# Nanobody design against a Burkholderiales polyhydroxyalkanoic acid system protein

The target is a polyhydroxyalkanoic acid system family protein from Burkholderiales, and the sequence used may be one domain of it. The binder is a 120-residue nanobody (VHH).

Target sequence: MPVLHIRRSHALGLDRARELAARWTAEAEARFGMRCSPQPGEGADIVRFQRSGVQGELRVAADCFSLEARLGLVLGAFAPRIQAEIEANLDQLLAGEAGLPPATP

Starting binder: QVQLQESGGGLVQAGGSLRLSCAASGSISSFDSIDWDRQAPGKQRELVATIFNNGGTGYADSVKGRFTISRDNAKNTVYLQMNSLKPEDTAVYYCNALSMRSVYDMRYYWGQGTQVTVSS

Folding the sequences together gives this model.
Amino acid sequence: MPVLHIRRSHALGLDRARELAARWTAEAEARFGMRCSPQPGEGADIVRFQRSGVQGELRVAADCFSLEARLGLVLGAFAPRIQAEIEANLDQLLAGEAGLPPATP
Amino acid sequence: QVQLQESGGGLVQAGGSLRLSCAASGSISSFDSIDWDRQAPGKQRELVATIFNNGGTGYADSVKGRFTISRDNAKNTVYLQMNSLKPEDTAVYYCNALSMRSVYDMRYYWGQGTQVTVSS
């Protein structure tokens, strides 16, 4: 089974990182039927997420986002496309927070 | 609009066989994958088998060696051959298709389901 590992550093602080994670997970629930279960902590949150064919965790910290996802039989066949899309979305999100223009095609 | 219609369900004794069919209103070669899922009463829907556009297949552990997915592009039909059936295979079986134009434009299609009942 493919496992996606995606990590990005940032300087948003925990409150802003939580806000962005909440928006990102809400989009996953609305568009892809993901069930997201946030587990807040003092230094970092863990958002567990799952749907048929996907399960994983998003770690939300003051200085990074860290995502691990396991893909099932159907979506695992498309893992390179899925990883590239997630990486591009996260990079655009973080570029917008840093005041830089988003990278657009 | 693509429509999927399952058929071939029914009542069968344990150890028996059934062949399910999923007929599509359009070309099945245009989908990235076609799956069979099942849902027993009070349980979550689970993936049973998948066939990809390139011909590759995948199976849930619970059915490996007993079930075979295949397709006939000329008939626009995907089949699930179910052998050595057990009472725990009793469920509504659904045919699903995925068209992934992009990660932002994943389209899923599913049928209404066909009941399979395996008696002991």
């Amino acid at each position: 089974m493919p496992v996606l590992h995606i990590r990005r550093s940032h300087a948003l602080g925990l409150d802003r990182a939580r806000e962005l994670a909440a928006r990102w997970t809400a989009e996953a629930e609305a568009r892809f039927g993901m069930r997201c279960s946030p587990q807040p902590g003092e230094g970092a949150d863990i958002v567990r997420f799952q749907r048929s064919g996907v399960q994983g965790e998003l770690r939300v910290a003051a200085d990074c986002f860290s995502l691990e996802a396991r893909l099932g039989l159907v979506l695992g066949a498309f893992a390179p496309r899925i990883q590239a899309e997630i990486e591009a979305n996260l990079d655009q999100l973080l570029a917008g927070e840093a005041g830089l223009p988003p990278a657009t095609p | 609009q693509v429509q999927l219609q399952e058929s071939g369900g029914g009542l069968v004794q344990a150890g028996g066989s059934l062949r399910l069919s999923c007929a599509a209103s359009g070309s099945i070669s245009s989908f990235d994958s076609i799956d069979w899922d099942r849902q027993a009463p009070g349980k979550q829907r689970e993936l049973v088998a998948t066939i990809f556009n390139n011909g590759g297949t995948g199976y849930a552990d619970s059915v490996k060696g007993r079930f075979t997915i295949s397709r006939d592009n000329a008939k626009n039909t995907v089949y699930l051959q179910m052998n050595s059936l057990k009472p725990e295979d009793t469920a509504v079986y659904y045919c699903n298709a995925l068209s992934m134009r992009s990660v932002y434009d994943m389209r899923y299609y599913w049928g209404q389901g066909t009941q399979v009942t395996v008696s002991s």

The target's site is mostly helical, taking in W24, R31, F32 and a stretch from L73 to N89, along with R51 on a strand and S52 in a loop. It mixes hydrophobic residues such as V74, F78 and I82 with the charged R81 and E85.

All structures and binding effects here are computed estimates, untested by experiment. Numbering runs sequentially along each chain, without an antibody scheme. Each candidate makes one or more swaps in the binder and is compared with the reference, the best design up to that point.

## The binder's CDR loops

Consider D32P in CDR1 with V103I, Y104F and Y108E in CDR3, which together are predicted to worsen binding. The swaps stiffen CDR1, enlarge one side chain, remove a hydroxyl and trade a ring for an acid. Neither this candidate nor the starting design can be placed reliably on the target, so no contact explains the result.

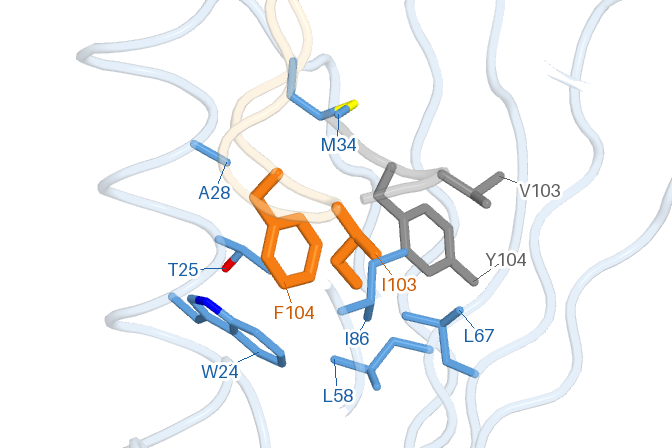
Y104F and V103I near the target's W24, M34 and I86, with the reference overlaid on the candidate's pose, old side chains in gray, new ones in orange and target residues in blue. Throughout, dashed lines are the polar contacts of just the one model drawn; only those that persist from model to model count as bonds in the text.

The D32P, G58Y, Y59V and L98I variant's predicted affinity decreases. It moves an aromatic ring one place along CDR2 and adds β-branched residues to CDR2 and CDR3. Its placement is also uncertain, and no single swap can be blamed.

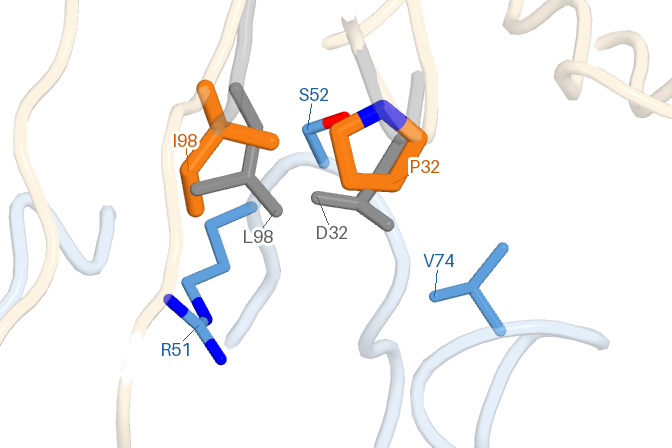
L98I and D32P near the target's R51, S52 and V74, with the reference overlaid on the candidate's pose.

Provided V103Y is present, the binder's predicted grip stays about the same. A large ring replaces a small side chain in CDR3, but without a dependable pose its partners are unknown.

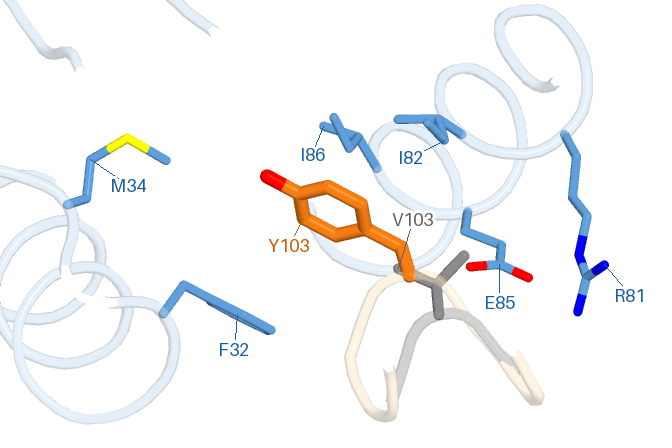
V103Y with the target's F32, I82, E85 and I86.

The annotation for T50S, G58S, L98R and Y108G is affinity-reducing, as modeled. CDR3 loses hydrophobic side chains and CDR2 gains serines. Less nonpolar surface could matter, though no trustworthy contacts support that guess.

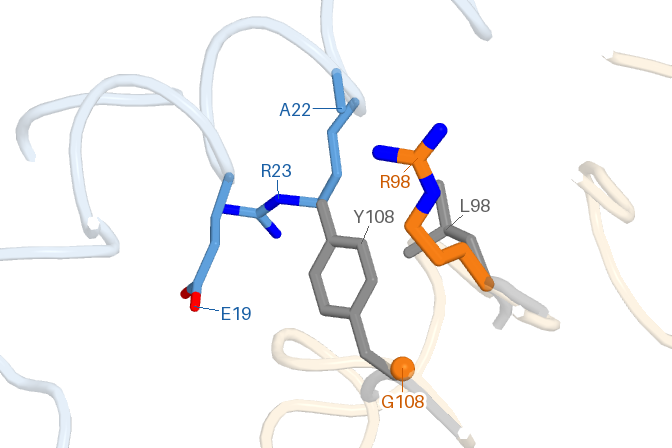
L98R and Y108G near the target's E19, A22 and R23, with the reference overlaid on the candidate's pose.

When Y59N, L98E, R101H and V103A are introduced into the reference, predicted binding declines. This set also strips hydrophobic bulk from CDR2 and CDR3, and its position on the target is unresolved. The starting design remains the reference.

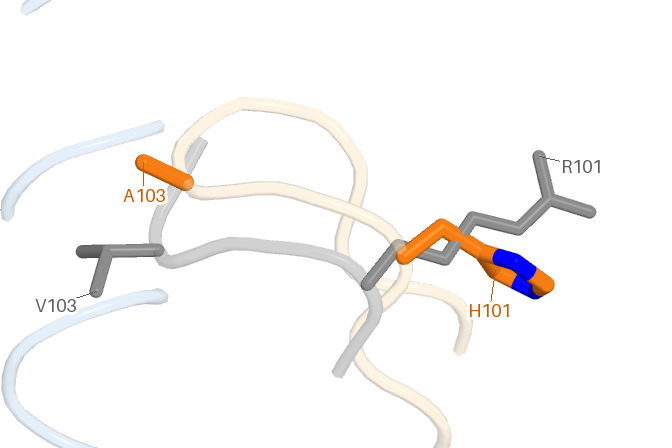
V103A and R101H, with the reference overlaid on the candidate's pose and no target residue close enough to draw.

## CDR3 and the target's R51, R81 and E85

Consider L98F with Y108F, which is predicted to leave binding about where it is. Contacts can be read for this candidate: the binder's F98 lies against the target's V74, L75 and F78, and its F108 against the target's R51. A better-defined placement brings no clear advantage, and the pair is not kept.

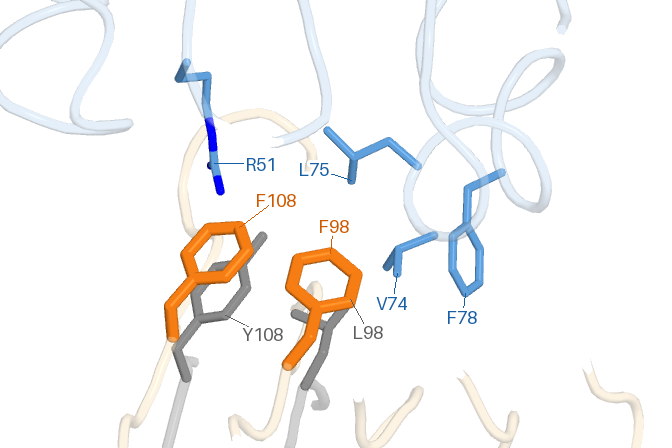
L98F and Y108F with the target's R51, V74, L75 and F78.

The Y108E variant's predicted affinity increases. Where the tyrosine had no assignable partner, the binder's E108 grazes the target's R51. An acid plausibly suits this positive neighbor, even though the contact is light. The swap also appeared in the first candidate, where its companions apparently outweighed it. Y108E enters the reference.

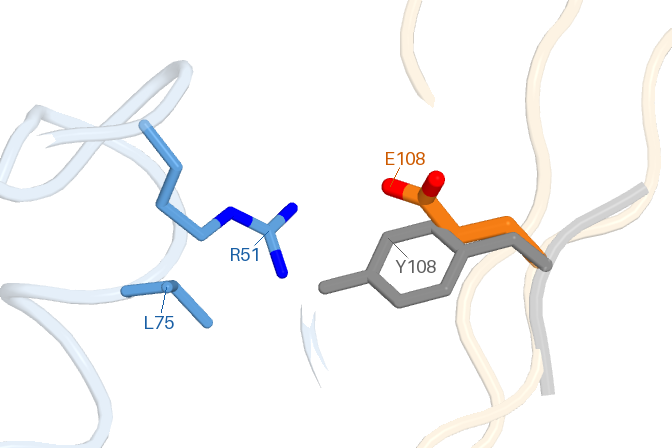
Y108E with the target's R51 and L75.

Provided R101P and S102R are present, the binder's hold is expected to tighten greatly. The binder's R101 made a backbone hydrogen bond to the target's R81, which P101 only brushes. The binder's S102 lightly touched the target's R81 and E85, and R102 stays in light contact with E85.

The larger changes are next door. The binder's M100 gives up side-chain contact with the target's R81 and reaches L75, while binder V103 meets target R81 and binder Y104 meets target R31. Proline may set the loop's shape, and moving the positive charge from beside an arginine toward a glutamate may also help. Their shares cannot be separated, and both swaps are carried forward.

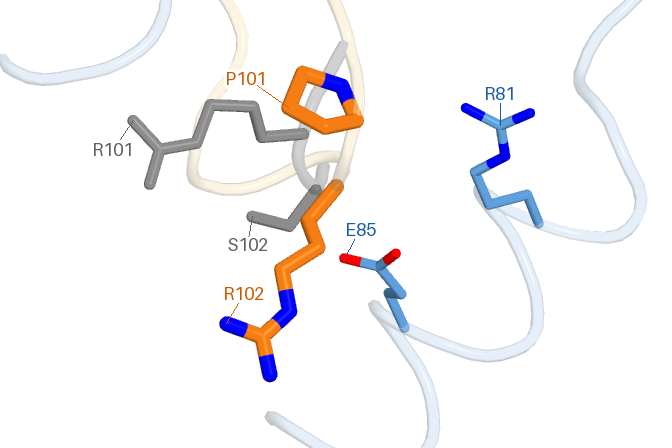
S102R and R101P with the target's R81 and E85.

The predicted annotation for E108D is affinity-reducing. In the current reference the binder's E108 forms a salt bridge with the target's R51, and D108 forms one too. However, binder V103 loses target R81 and binder Y104 loses its side-chain contact with target R31, while binder M106 gains target L75. The shorter acid may have to pull the loop out of position to reach its partner, so glutamate stays.

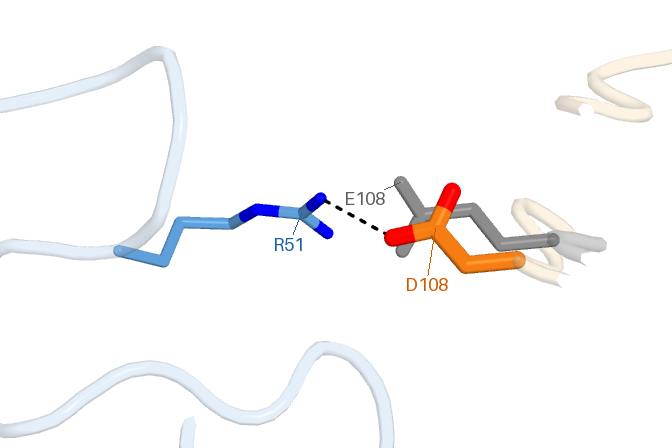
E108D with the target's R51.

## The target's helical face

When F52V and M100V are introduced into the reference, predicted binding declines sharply. In CDR2, the binder's F52 covered the target's V74, A77 and F78. In CDR3, its M100 lay against the target's L75, F78 and I82 and made a backbone hydrogen bond to R81. With valine at both positions, no reliable pose remains. The short side chains probably cannot cover this hydrophobic patch, though either swap could be responsible.

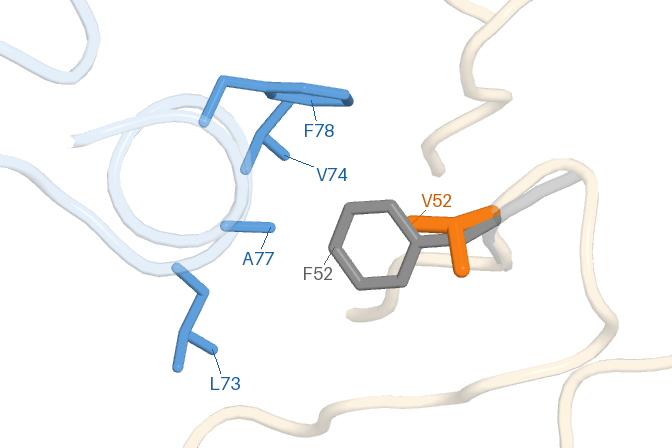
F52V, overlaid on the reference's pose, with the target's L73, V74, A77 and F78.

Consider M100I, which is predicted to worsen binding greatly. The binder's I100 keeps the target's F78 and the backbone bond to R81, but trades L75 and I82 for the side chain of R81. Binder V103 loses target R81, and binder Y104 no longer rests against target R31 and E85. A new salt bridge from binder D32 to target R81 and a contact from binder M106 to target L75 do not compensate. Methionine's flexible, unbranched chain seems to fit where a β-branched one disturbs the loop.

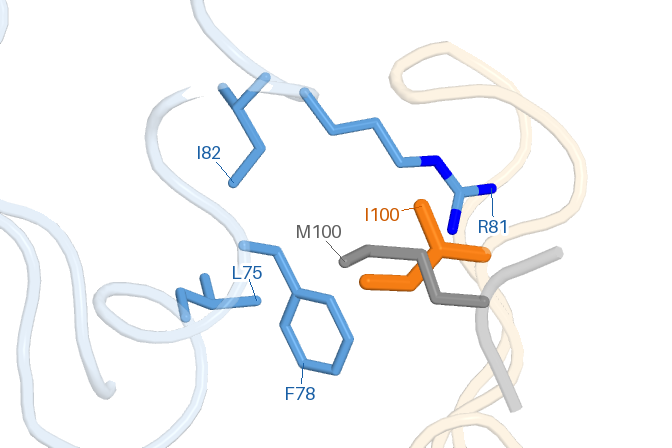
M100I with the target's L75, F78, R81 and I82.

The D32P, R102G, V103I and Y104F variant's predicted affinity decreases steeply. In the reference, binder D32 rests on target F78 and binder R102 grazes target E85. The binder's V103 contacts the target's R81, I82 and E85, with a backbone hydrogen bond to E85. Its Y104 lies against the target's R31, F32, E85 and N89, bonding to R31 through the backbone and also to N89.

The candidate has no dependable placement. Losing the tyrosine hydroxyl or altering the backbone with proline and glycine could each contribute.

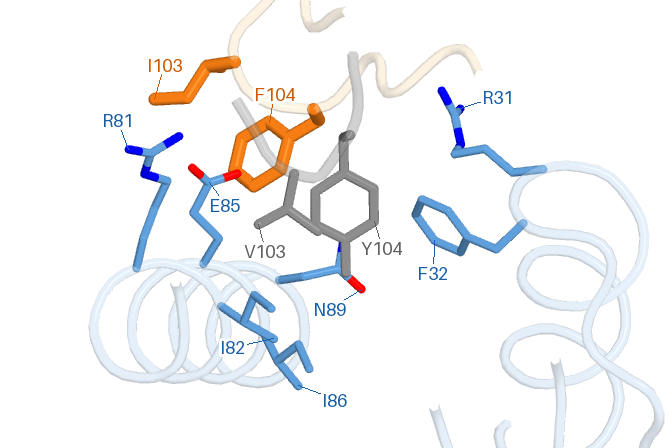
Y104F and V103I, overlaid on the reference's pose, with the target's R31, F32, I82, E85 and N89.

Provided S33P and Y104W are present, the binder's hold is expected to loosen greatly. The binder's S33 only skimmed the target's V74, whereas its Y104 was well seated among the target's R31, F32, E85 and N89. The candidate cannot be positioned with confidence. Tryptophan may be too large for that space, or proline may distort CDR1.

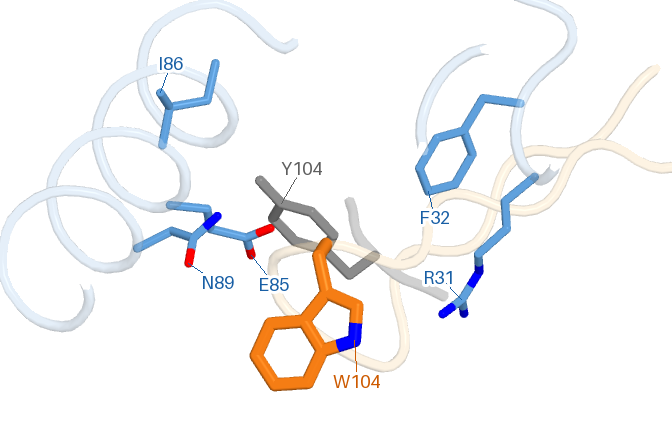
Y104W with the target's R31, F32, E85, I86 and N89.

The predicted annotation for D32Y with T50L is strongly affinity-reducing. The binder's D32 and T50 sat against the target's F78 and V74 respectively, and no credible pose survives their replacement. Both new side chains are larger, so crowding is a possible cause, even though their chemistry would seem to suit a hydrophobic surface.

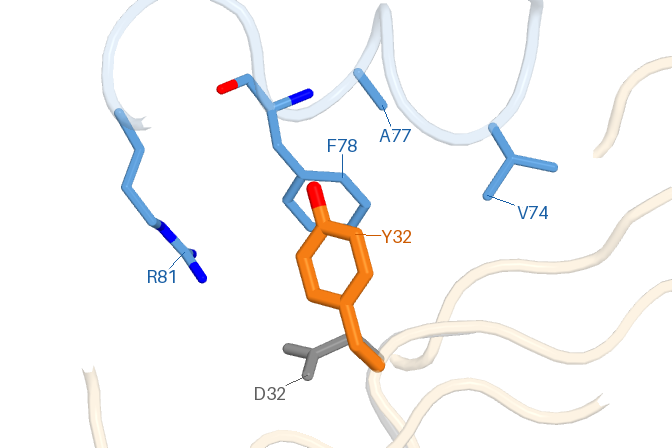
D32Y, overlaid on the reference's pose, with the target's V74, A77, F78 and R81.

When P101R, R102S, V103I and E108N are introduced into the reference, predicted binding falls a long way. The restored binder R101 regains its backbone bond to the target's R81, and binder S102 again skims the target's R81 and E85. The binder's I103 keeps the target's I82 and E85 but loses R81, and neutral N108 reduces the salt bridge with target R51 to a light touch.

Elsewhere, binder M100 shifts from target L75 to R81, binder M106 picks up L75, and binder Y104 loses target E85. The result is consistent with undoing the earlier gains, without showing which swap costs most.

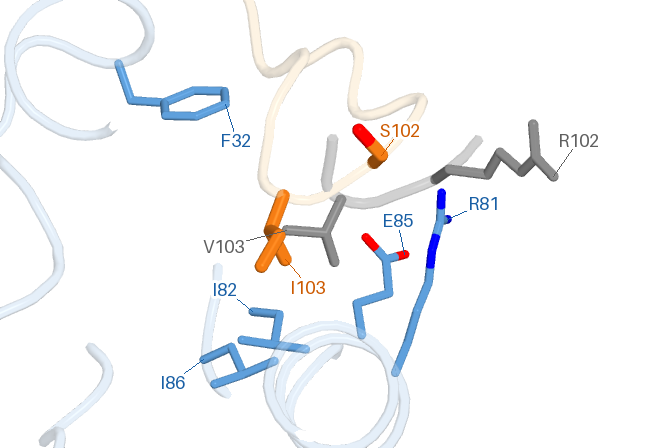
V103I and R102S with the target's F32, R81, I82, E85 and I86.

## CDR2 and the CDR3 tip

Consider G58H, which is predicted to worsen binding. The binder's H58 leans on the target's L73, which glycine only grazed. Binder D32 gains a salt bridge to target R81, and binder L98 reaches target F78. In exchange, the binder's T50, M100 and V103 lose the target's V74, L75 and R81 respectively. Added bulk at this edge may shift the whole binder, so glycine stays.

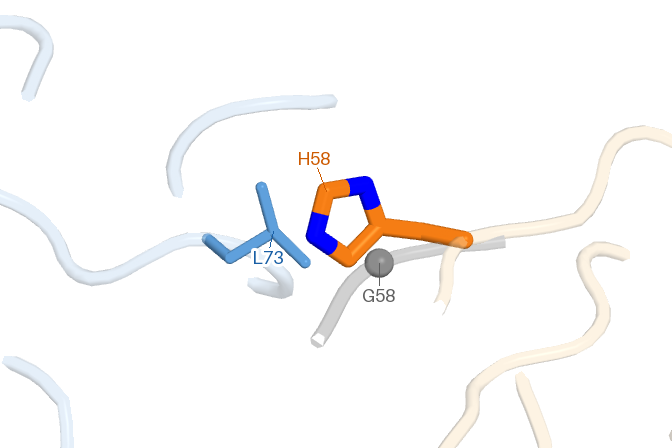
G58H with the target's L73.

The S33A, T50V, S99K and V103F variant's predicted affinity increases. The binder's A33 skims the target's V74 as serine did, and its V50 keeps threonine's contact with V74 while replacing a hydroxyl with a methyl. Neither serine nor lysine at binder position 99 has a lasting partner.

The clearest change is at the binder's F103, which gives up the target's R81, keeps I82, E85 and the backbone bond to E85, and extends to F32 and I86. Binder Y104 gains a backbone bond to target E85, while binder M100 loses target L75. The ring plausibly fills a hydrophobic space that valine left open, but no candidate tests it alone. All four swaps join the reference.

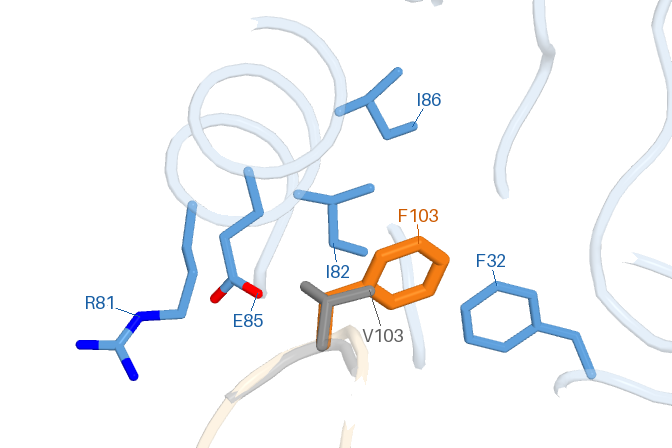
V103F with the target's F32, R81, I82, E85 and I86.

Provided V50N, F52V, G58F and F103Y are present, the binder's hold is expected to loosen greatly. The candidate has no reliable placement. It puts a polar residue where binder V50 met target V74, removes the binder's F52 ring from the target's V74, A77 and F78, and adds bulk beside target L73. It also adds a hydroxyl to the ring facing the target's F32, I82 and I86. Any of these could matter, and tyrosine at 103 made little difference in the starting design.

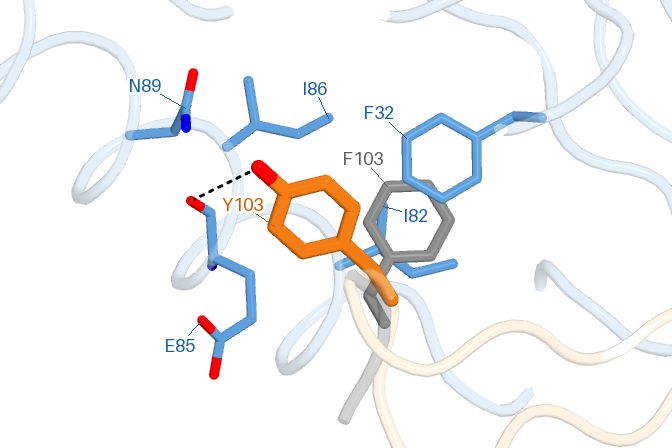
F103Y with the target's F32, I82, E85, I86 and N89.

The predicted annotation for Y104V is strongly affinity-reducing. The binder's Y104 lay against the target's R31, F32, E85, I86 and N89, with backbone bonds to R31 and E85 and a hydrogen bond to N89. Valine keeps only the backbone bond to R31. Binder F103 also loses target F32, and binder M100's new contact with target I82 does not make up for it. The tyrosine appears both to anchor the loop tip and to position its neighbor.

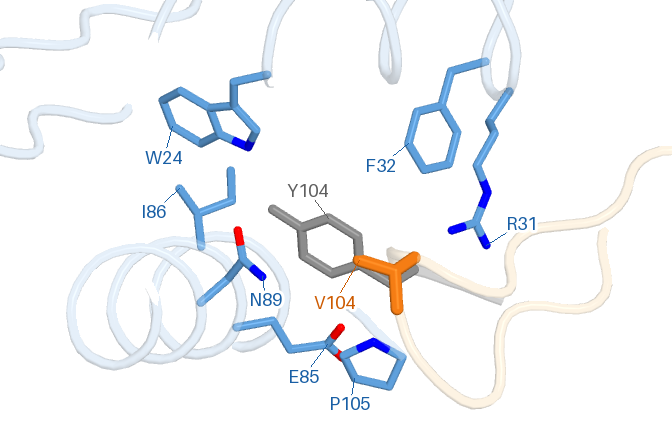
Y104V with the target's W24, R31, F32, E85, I86 and N89.

## The interface as a whole

The best design carries S33A, T50V, S99K, R101P, S102R, V103F and Y108E. Its predicted binding is far better than that of the starting design, and its modeled interface is moderately confident.

Final binder: QVQLQESGGGLVQAGGSLRLSCAASGSISSFDAIDWDRQAPGKQRELVAVIFNNGGTGYADSVKGRFTISRDNAKNTVYLQMNSLKPEDTAVYYCNALKMPRFYDMREYWGQGTQVTVSS

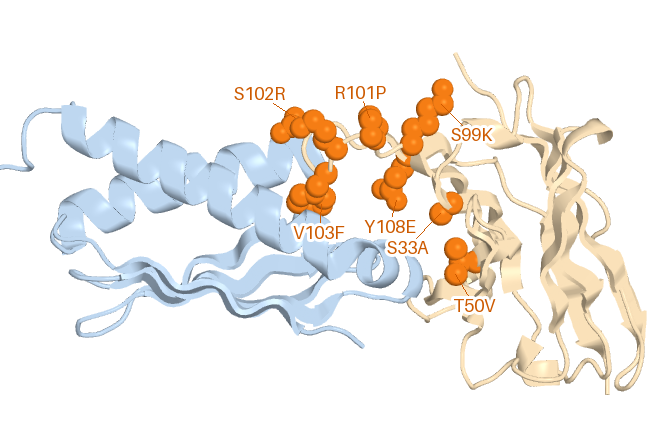
The final complex, with the target in pale blue, the binder in pale orange and side chains that differ from the start as orange spheres.

The predictions favor a pair of aromatic rings at the CDR3 tip. The binder's F103 lies among the target's F32, I82 and I86, and its Y104 spans the target's R31 to N89, adding hydrogen bonds. Of the two, only Y104 is supported by a single swap.

On the target's L73 to F78 patch, the models favor close-fitting, mostly nonpolar cover: V50 and F52 from CDR2 and an unbranched M100 from CDR3. The binder's D32, D35 and framework L47 also rest on this patch, and its M106 meets the target's F32.

For the charged residues, they favor a full-length glutamate at binder position 108 against the target's R51. They also favor binder P101 with R102, whose arginine forms a salt bridge with the target's E85 in the final model.

The predictions argue against a small side chain at binder position 104, β-branching at 100, a shorter acid at 108 and added bulk at 58. Proline at 32 or 33 and valine at 52 fare poorly too, though only ever alongside other swaps. A new local contact tends not to pay when it displaces the CDR3 tip.